A nanobody against an alphaproteobacterial inner membrane protein

Target, an inner membrane protein from Alphaproteobacteria, or possibly one domain of it: MSASTKQDYKMSFSTGGLFHNESLEVARLHLDGEPWEDTILRAMEEGATSLPKSASNRRSLREISNRLLTLTSEERAFLLDEADRSEQQALLWIATCRAYRFIREFAVEVVRDRYLGYQLELPLESFDILLDAKAEWDDGLANLNQSTRLKLRQIMFRIMREAGIVSEDHRIQTAVISTRVRHMIEANNPGELAIFPSVPVEGA

Starting binder, a nanobody (VHH) of 116 residues: QLQLVESGGGLVQAGGSLRLSCTASGSIELMGWFRQGPGKEREFVAVIIWDRGFAYYVDSVKGRFTISRDNAKNTLYLQMNSLKSEDTAVYYCAAKGTRGQNAAYWGKGTRVTVSS

Co-folded model of the target and the binder:
């Protein structure tokens, strides 16, 4: 049996953005305990959601489902029933960082580090610098072609803008995380809130 | 909060029919049927989006099973026709309520046995 591969980076976030409204619609169609593939098929049927056809294609719904499955049933219920818009954004950012190790590491190692060092501008090349550094230890990253790298960079910055992590002109923002979200996440995931640049984390 | 009570399971010969019922105790947004056959994982069967009346079925039951609802009785039905031995399973009703009740609720299940 071959040894486990090194922890590989899944880099399939090359479409869309945060998918805020779309994620709410898909989450409403999901019954906890069912396979997400059944939820995707249901969401694709004409009339199943209020989403336009451009947002209800299989690729987008799979991406949304990949993020939503990282949330607990309690987190998804809070997302749908209680969260205001800002809290929904925060949870969807959390889900994205859970789904994509590269995005999580960028949020902590680049965005948070720059914020704490008072370097609020986030240049696009910061993506390339981190990618190249990680590629020294990961063949999958090293083999990404230029057009894929550019697309991934574009989409990651779009996600961060839509989640309120950076401004439209790519300045790192002070994240405001409600007491409810903070307590809910810290109860089960100590340190995870480091993906928000301004949020103190215990044990730091 | 949301309570679900199933009924209608039983023993039936292949080719026969059964109707399952599930009565809910609250406001429904999404309601459906799942089943778990012997030694198998639970699988989706059919669902209805309550306010729109949109129904969706797994391919293996299309044309044989019909999901429907009675708004006045807050009751979901599954009409199962042309039953096959592979339809043998415990059938579970599942629902999500409206705002404030988005957690999924499950019934205790009703057994359907299809004999040849």
């Amino acid at each position: 049996m071959s040894a486990s591969t090194k922890q590989d980076y899944k880099m399939s976030f090359s479409t869309g953005g945060l998918f805020h409204n779309e994620s709410l619609e898909v989450a409403r169609l999901h019954l906890d305990g069912e396979p997400w593939e059944d939820t995707i098929l249901r969401a694709m049927e004409e009339g199943a959601t209020s989403l336009p056809k451009s947002a209800s294609n299989r690729r987008s719904l799979r991406e949304i489902s990949n993020r939503l499955l990282t949330l607990t049933s309690e987190e998804r219920a809070f997302l749908l029933d209680e969260a205001d818009r800002s809290e929904q954004q925060a949870l969807l950012w959390i889900a994205t960082c859970r789904a994509y190790r590269f995005i999580r590491e960028f949020a902590v190692e680049v965005v948070r580090d720059r914020y704490l060092g008072y370097q609020l501008e986030l240049p696009l090349e910061s993506f390339d610098i981190l990618l190249d550094a990680k590629a020294e230890w990961d063949d999958g990253l090293a083999n990404l072609n230029q057009s894929t790298r550019l697309k991934l960079r574009q989409i990651m910055f779009r996600i961060m803008r839509e989640a309120g992590i950076v401004s439209e002109d790519h300045r790192i923002q002070t994240a405001v995380i409600s007491t409810r979200v903070r307590h809910m996440i810290e109860a089960n995931n100590p340190g995870e809130l480091a993906i928000f640049p301004s949020v103190p984390v215990e044990g730091a | 909060q949301l309570q679900l009570v199933e009924s209608g399971g039983g023993l039936v010969q292949a080719g026969g029919s059964l109707r399952l019922s599930c009565t809910a105790s609250g406001s429904i947004e999404l309601m459906g049927w799942f089943r778990q056959g012997p030694g198998k994982e639970r699988e989706f069967v059919a669902v209805i989006i309550w306010d729109r009346g949109f129904a969706y079925y797994v391919d293996s039951v299309k044309g044989r099973f019909t999901i429907s609802r009675d708004n006045a009785k807050n009751t979901l039905y599954l009409q199962m026709n042309s039953l096959k031995s592979e339809d043998t399973a415990v059938y579970y009703c599942a629902a999500k309520g409206t705002r404030g009740q988005n957690a999924a609720y499950w019934g205790k299940g009703t057994r359907v046995t299809v004999s040849s």

The site on the target comprised helical residues A27 to L29, D38, R42, E45, E46, A77, L80 and D81, together with a loop running from H30 to P35. Nanobody residues are numbered sequentially here, without an antibody numbering scheme. All structures were computed, and the effect of each replacement was inferred from the predicted interface rather than measured. Each mutant was built on, and compared with, the best design up to that point, called the parent sequence.

When L30F/R52S was introduced into the starting nanobody, predicted binding declined. It put an aromatic ring in the first antigen-binding loop, CDR1, and removed a positive charge from CDR2. Neither the parent sequence nor the mutant could be placed reliably on the target, so contacts offered no explanation, and the pair was dropped.

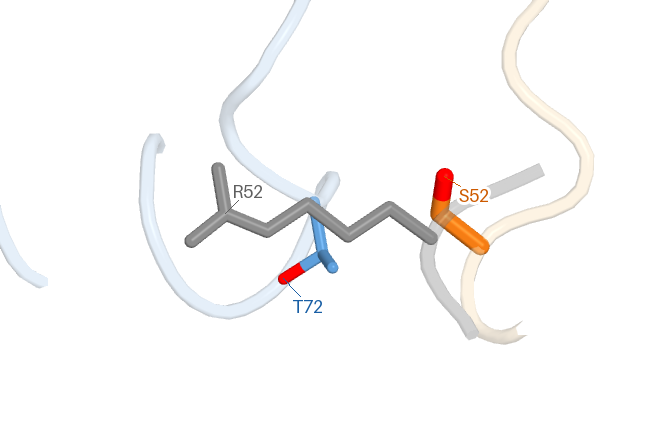
R52S near target T72, with the old binder laid onto the new pose, the old side chain in gray, the new one in orange and the target in blue. Dashes in these pictures mark polar contacts in a single prediction; a bond that most other predictions lack is treated as absent in the text.

I'd call E29N neutral for predicted binding. It exchanged an acid in CDR1 for a shorter, uncharged amide. The binding geometry stayed uncertain, so the tie said little about this position, and E29 was retained.

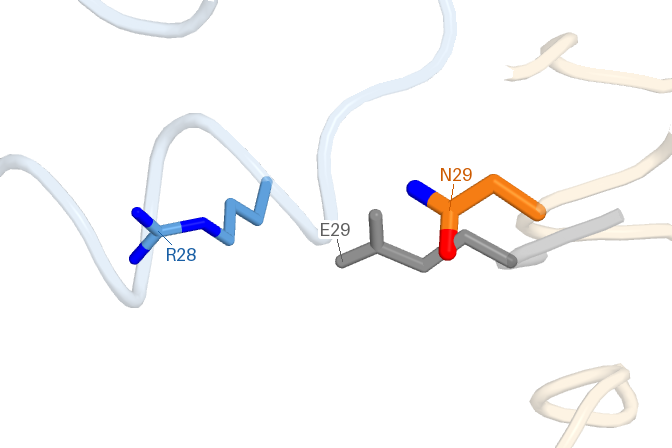
E29N with target R28.

Per the model, R52S alone probably lowered affinity for the target. The serine was therefore unfavorable in this background even without L30F, although there were no trustworthy contacts to show why. R52 stayed.

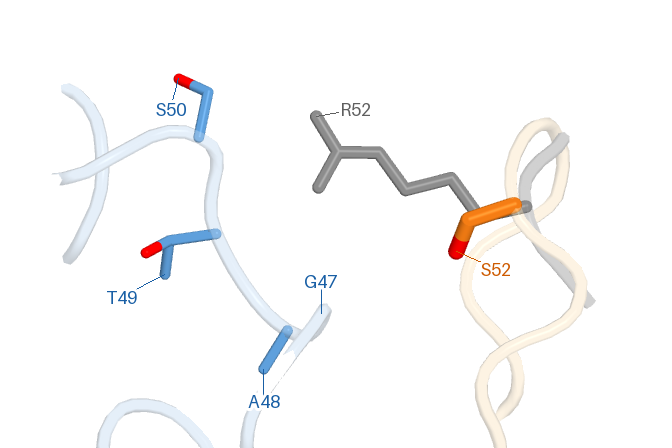
R52S with target G47, A48, T49 and S50.

The computed binding outlook for L30Y/R99L was likely negative. This mutant added an aromatic ring to CDR1 and traded a CDR3 charge for a hydrophobic side chain. Its placement was unresolved, and the loss could not be assigned to either replacement. Neither was kept.

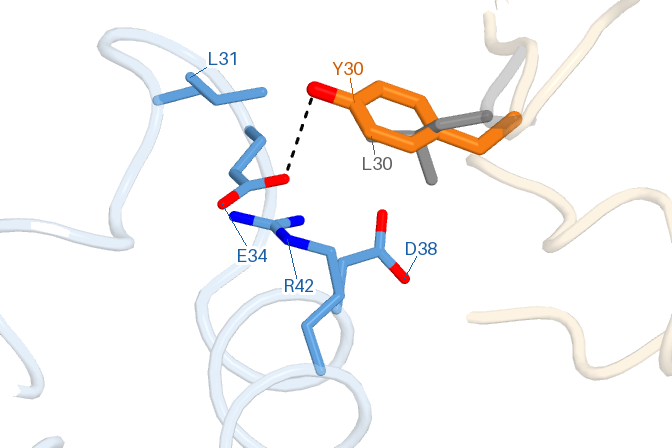
L30Y with target L31, E34, D38 and R42, the old binder laid onto the new pose.

The predicted affinity conferred by A95I/R99N trailed that of the parent sequence. Isoleucine added branched bulk at the base of CDR3, while asparagine removed a charge further along. Both mutants lacking R99 had fared worse, but each carried another replacement and neither gave a dependable complex, so the arginine's role remained open. The pair was discarded.

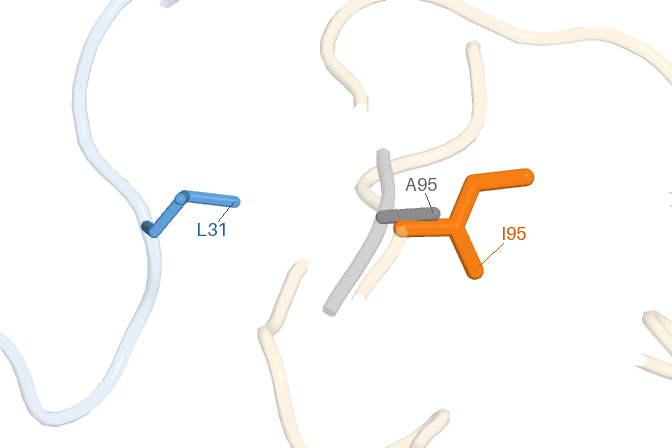
A95I with target L31.

When V47W was introduced into the parent sequence, modelled binding declined. A small framework side chain just before CDR2 became the largest aromatic one. Crowding was conceivable, but the structures were too uncertain to show it, and the starting nanobody remained the parent sequence.

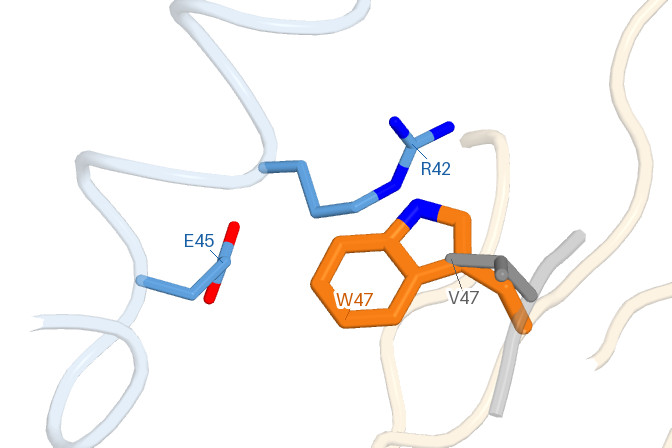
V47W with target R42 and E45.

I'd call I49M a winner for predicted binding. The nanobody now settled into a well-defined position, with M49, at the start of CDR2, resting against target R42 and A48. Isoleucine branches close to the backbone, whereas methionine is unbranched and flexible, which may have let it lie along the hydrocarbon stem of the arginine. This mutant became the parent sequence.

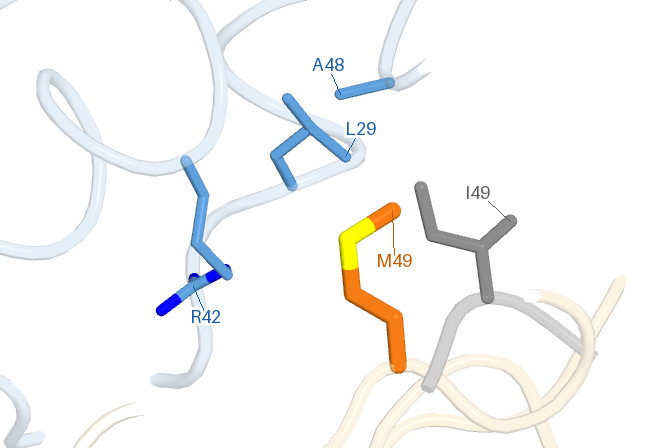
I49M with target L29, R42 and A48.

Per the model, M49W probably lowered affinity by a wide margin. Methionine had fitted against target R42 and A48, but with tryptophan the complex became uncertain again. Since isoleucine and tryptophan are both hydrophobic and both did worse, shape and flexibility seemed to matter here beyond hydrophobicity alone. M49 was retained.

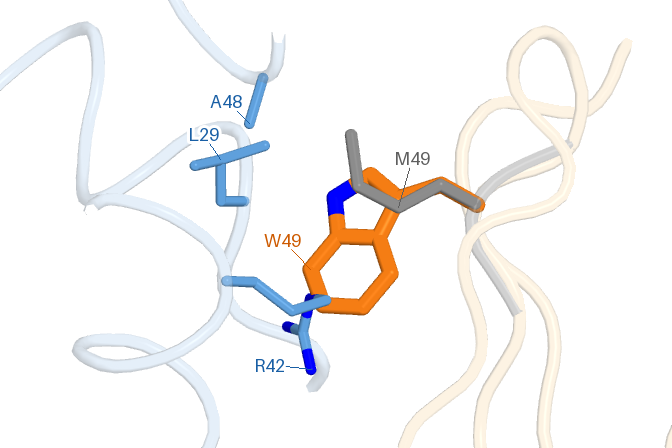
M49W with target L29, R42 and A48, the mutant laid onto the earlier design's pose.

The computed binding outlook for N102Y/A104T was strongly positive. In CDR3, N102 had lain against target L80 and D81 and hydrogen-bonded to D81. Y102 gave up that side-chain bond but kept a backbone bond to D81 and the contact with L80, while also leaning on target R28 and hydrogen-bonding to it. A104 had simply touched target D32, whereas T104 added hydrogen bonds to both its backbone and its side chain.

Elsewhere, binder V47 met target L31, and the backbones of binder Q101 and A103 bonded to target D81. Tyrosine and threonine each combine a hydroxyl with nonpolar surface, which plausibly suited this patch of mixed charged and hydrophobic residues. Their separate shares of the gain were unknown, and both were carried forward.

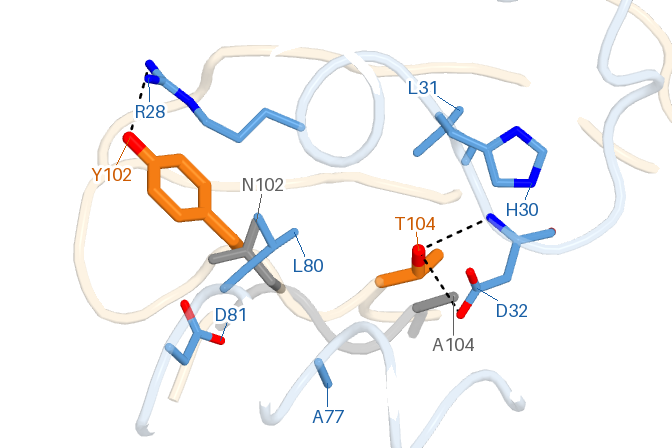
N102Y/A104T with target R28, D32, L80, D81 and their neighbors.

The expected affinity of G32N/Y56T fell short of that of the parent sequence. Binder G32, just after CDR1, had only grazed target L31, and asparagine made fuller contact. Binder Y56, just after CDR2, had covered target L41 and R42 and hydrogen-bonded to E45, whereas threonine merely brushed target D38.

Binder L30, M49 and K96 picked up contacts, but binder F34 and V47 left target L31, and Y102 lost its hydrogen bond to target R28. Losing the tyrosine's broad ring, or crowding the surroundings of target L31, could each have been responsible. The pair was rejected.

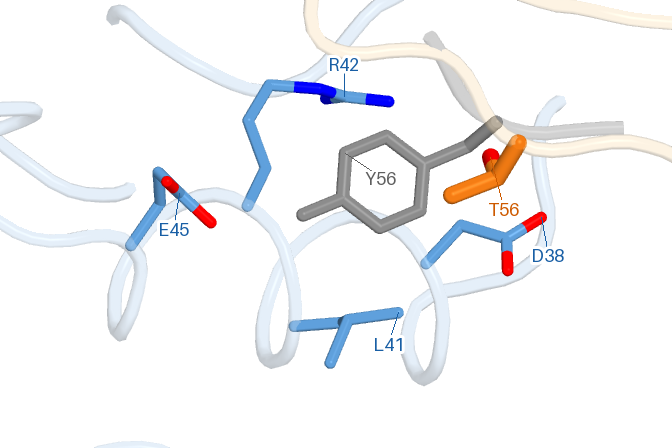
Y56T with target D38, L41, R42 and E45.

When F54N was introduced into the parent sequence, predicted binding improved. The CDR2 phenylalanine had rested on target E45, while asparagine sat against target E46 and hydrogen-bonded to it. Neighboring binder residues converged on the same glutamate: M49 touched it, R52 formed a salt bridge, and Y56 moved its hydrogen bond there from E45. An amide can donate hydrogen bonds to a carboxylate, which probably made it a better match for this acidic stretch of helix than a phenyl ring. N54 joined the parent sequence.

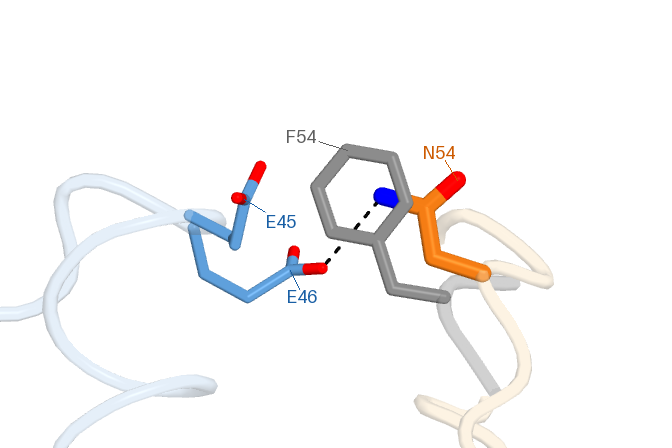
F54N with target E45 and E46.

I'd call A94S neutral for modelled binding. At the base of CDR3, alanine and serine alike made only glancing contact with target L31, and the added hydroxyl found no hydrogen-bond partner on the target. Binder K96 gained a contact with L31 without evident benefit, so A94 stayed.

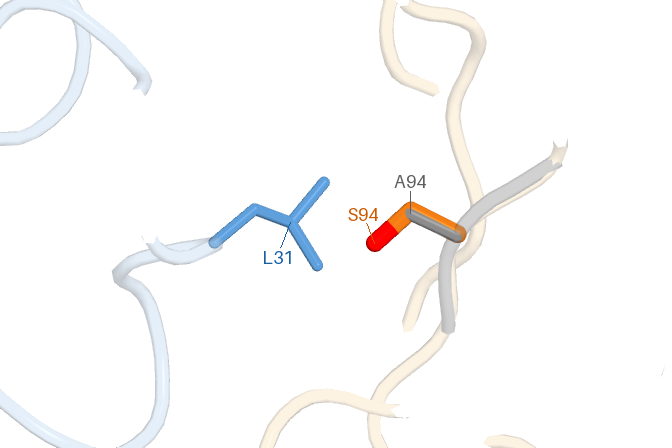
A94S with target L31.

Per the model, R52T/A103S probably left affinity about where it was. R52 had made a salt bridge with target E46 and bonded to its backbone, whereas threonine offered an uncharged hydrogen bond to that residue. In CDR3, S103 kept alanine's backbone bond to target D81, added a side-chain bond to it and touched target A77. Binder K96 and W106 also gained contacts with target L31 and D32, respectively. A loss and a gain may have cancelled, or both replacements may have mattered little. Neither was adopted.

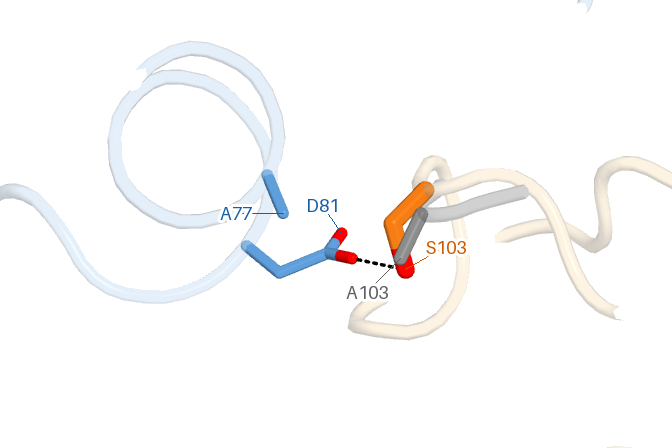
A103S with target A77 and D81.

The predicted binding outlook for A94W/Y102N was strongly negative. The mutant put a bulky ring where alanine had skimmed target L31, and removed the tyrosine that spanned target R28 and L80. No reliable binding geometry remained. An earlier parent sequence had held a defined position with N102, which hinted that the tryptophan contributed, but the two effects were not separated. Both replacements were discarded.

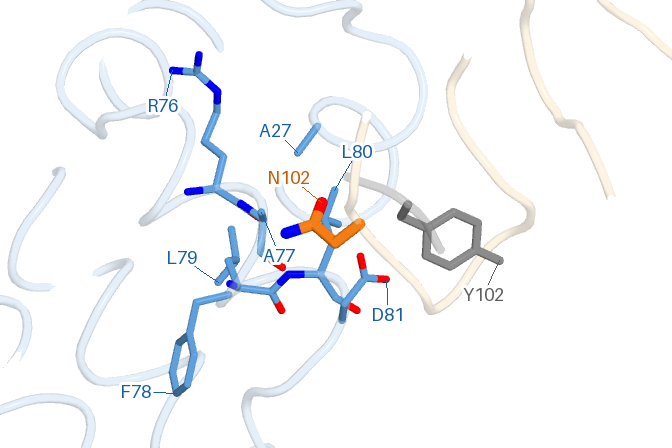
Y102N with target A27 and R76 to D81, the mutant laid onto the earlier design's pose.

The computed affinity conferred by R52E roughly equalled that of the parent sequence. Arginine's salt bridge and hydrogen bond with target E46 gave way to a negative charge beside that same glutamate. Such a pairing would normally be repulsive, so the contacts did not explain the tie. Perhaps water screened the charges, as it often does at the edge of an interface. R52 was retained.

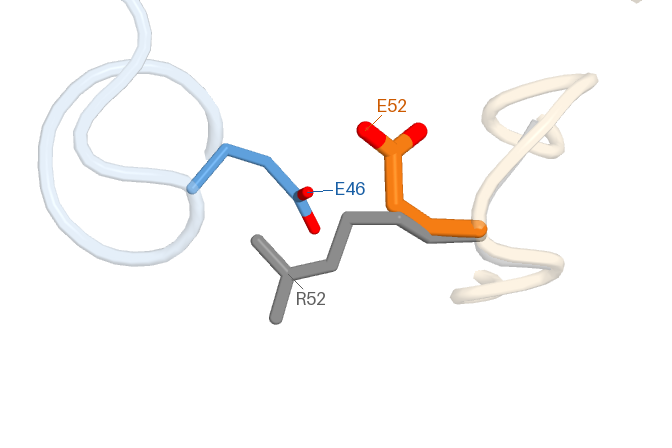
R52E with target E46.

When K96E was introduced into the parent sequence, predicted binding declined sharply. This CDR3 lysine had lain against target H30 and hydrogen-bonded to the backbone of target A27 and H30, where a helix gave way to the loop. With glutamate, the nanobody could no longer be placed with confidence. Backbone carbonyls at the end of a helix welcome a positive hydrogen-bond donor, and a carboxylate is neither positive nor a donor, which likely accounted for the loss. K96 stayed.

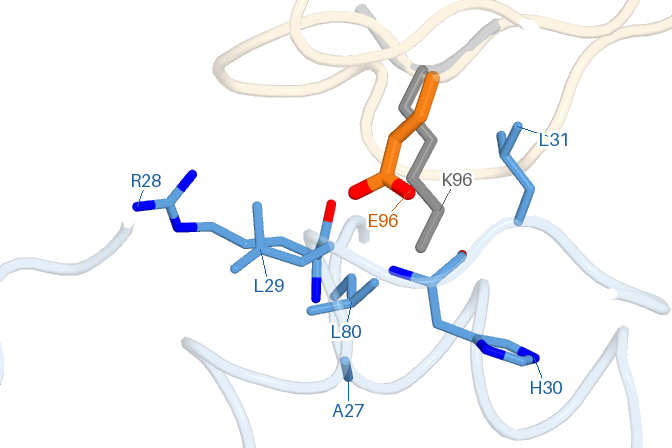
K96E with target A27 to L31 and L80.

The best design overall carried I49M/F54N/N102Y/A104T. It ranked far above the starting nanobody in predicted binding, and its interface was modelled with confidence.

Final sequence: QLQLVESGGGLVQAGGSLRLSCTASGSIELMGWFRQGPGKEREFVAVIMWDRGNAYYVDSVKGRFTISRDNAKNTLYLQMNSLKSEDTAVYYCAAKGTRGQYATYWGKGTRVTVSS

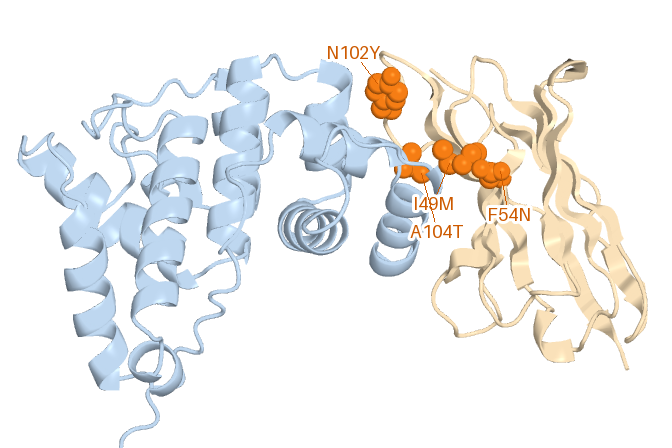
The whole final complex, with the target in pale blue, the binder in pale orange and the side chains that differ from the start as orange spheres.

Taken together, the predictions favored a binder that surrounded target L31 with hydrophobic side chains and met the flanking helices with hydrogen bonds and close packing. Binder L30, F34 and V47 covered that leucine, F44 lay over target E34, P35 and D38, and binder E29 formed a salt bridge with target R28. In CDR3, the predictions favored a positive donor, lysine, at 96 for the target backbone, and the hydroxyl-bearing pair Y102 and T104 for target R28, L80 and D32, with the binder backbone from 101 to 103 holding target D81. In and around CDR2, they favored flexible methionine at 49 against target R42 and a small amide at 54 for target E46, with binder Y56 reaching both.

The clearest things to avoid, according to the predictions, were tryptophan at binder position 49, glutamate at 96 and the A94W/Y102N pair, followed by G32N/Y56T. In the starting background, V47W, R52S and the pairs that altered L30 or R99 were also disfavored. Once the interface was established, position 52 tolerated even a charge reversal, so a salt bridge in a modelled structure was not in itself evidence that predicted binding depended on it.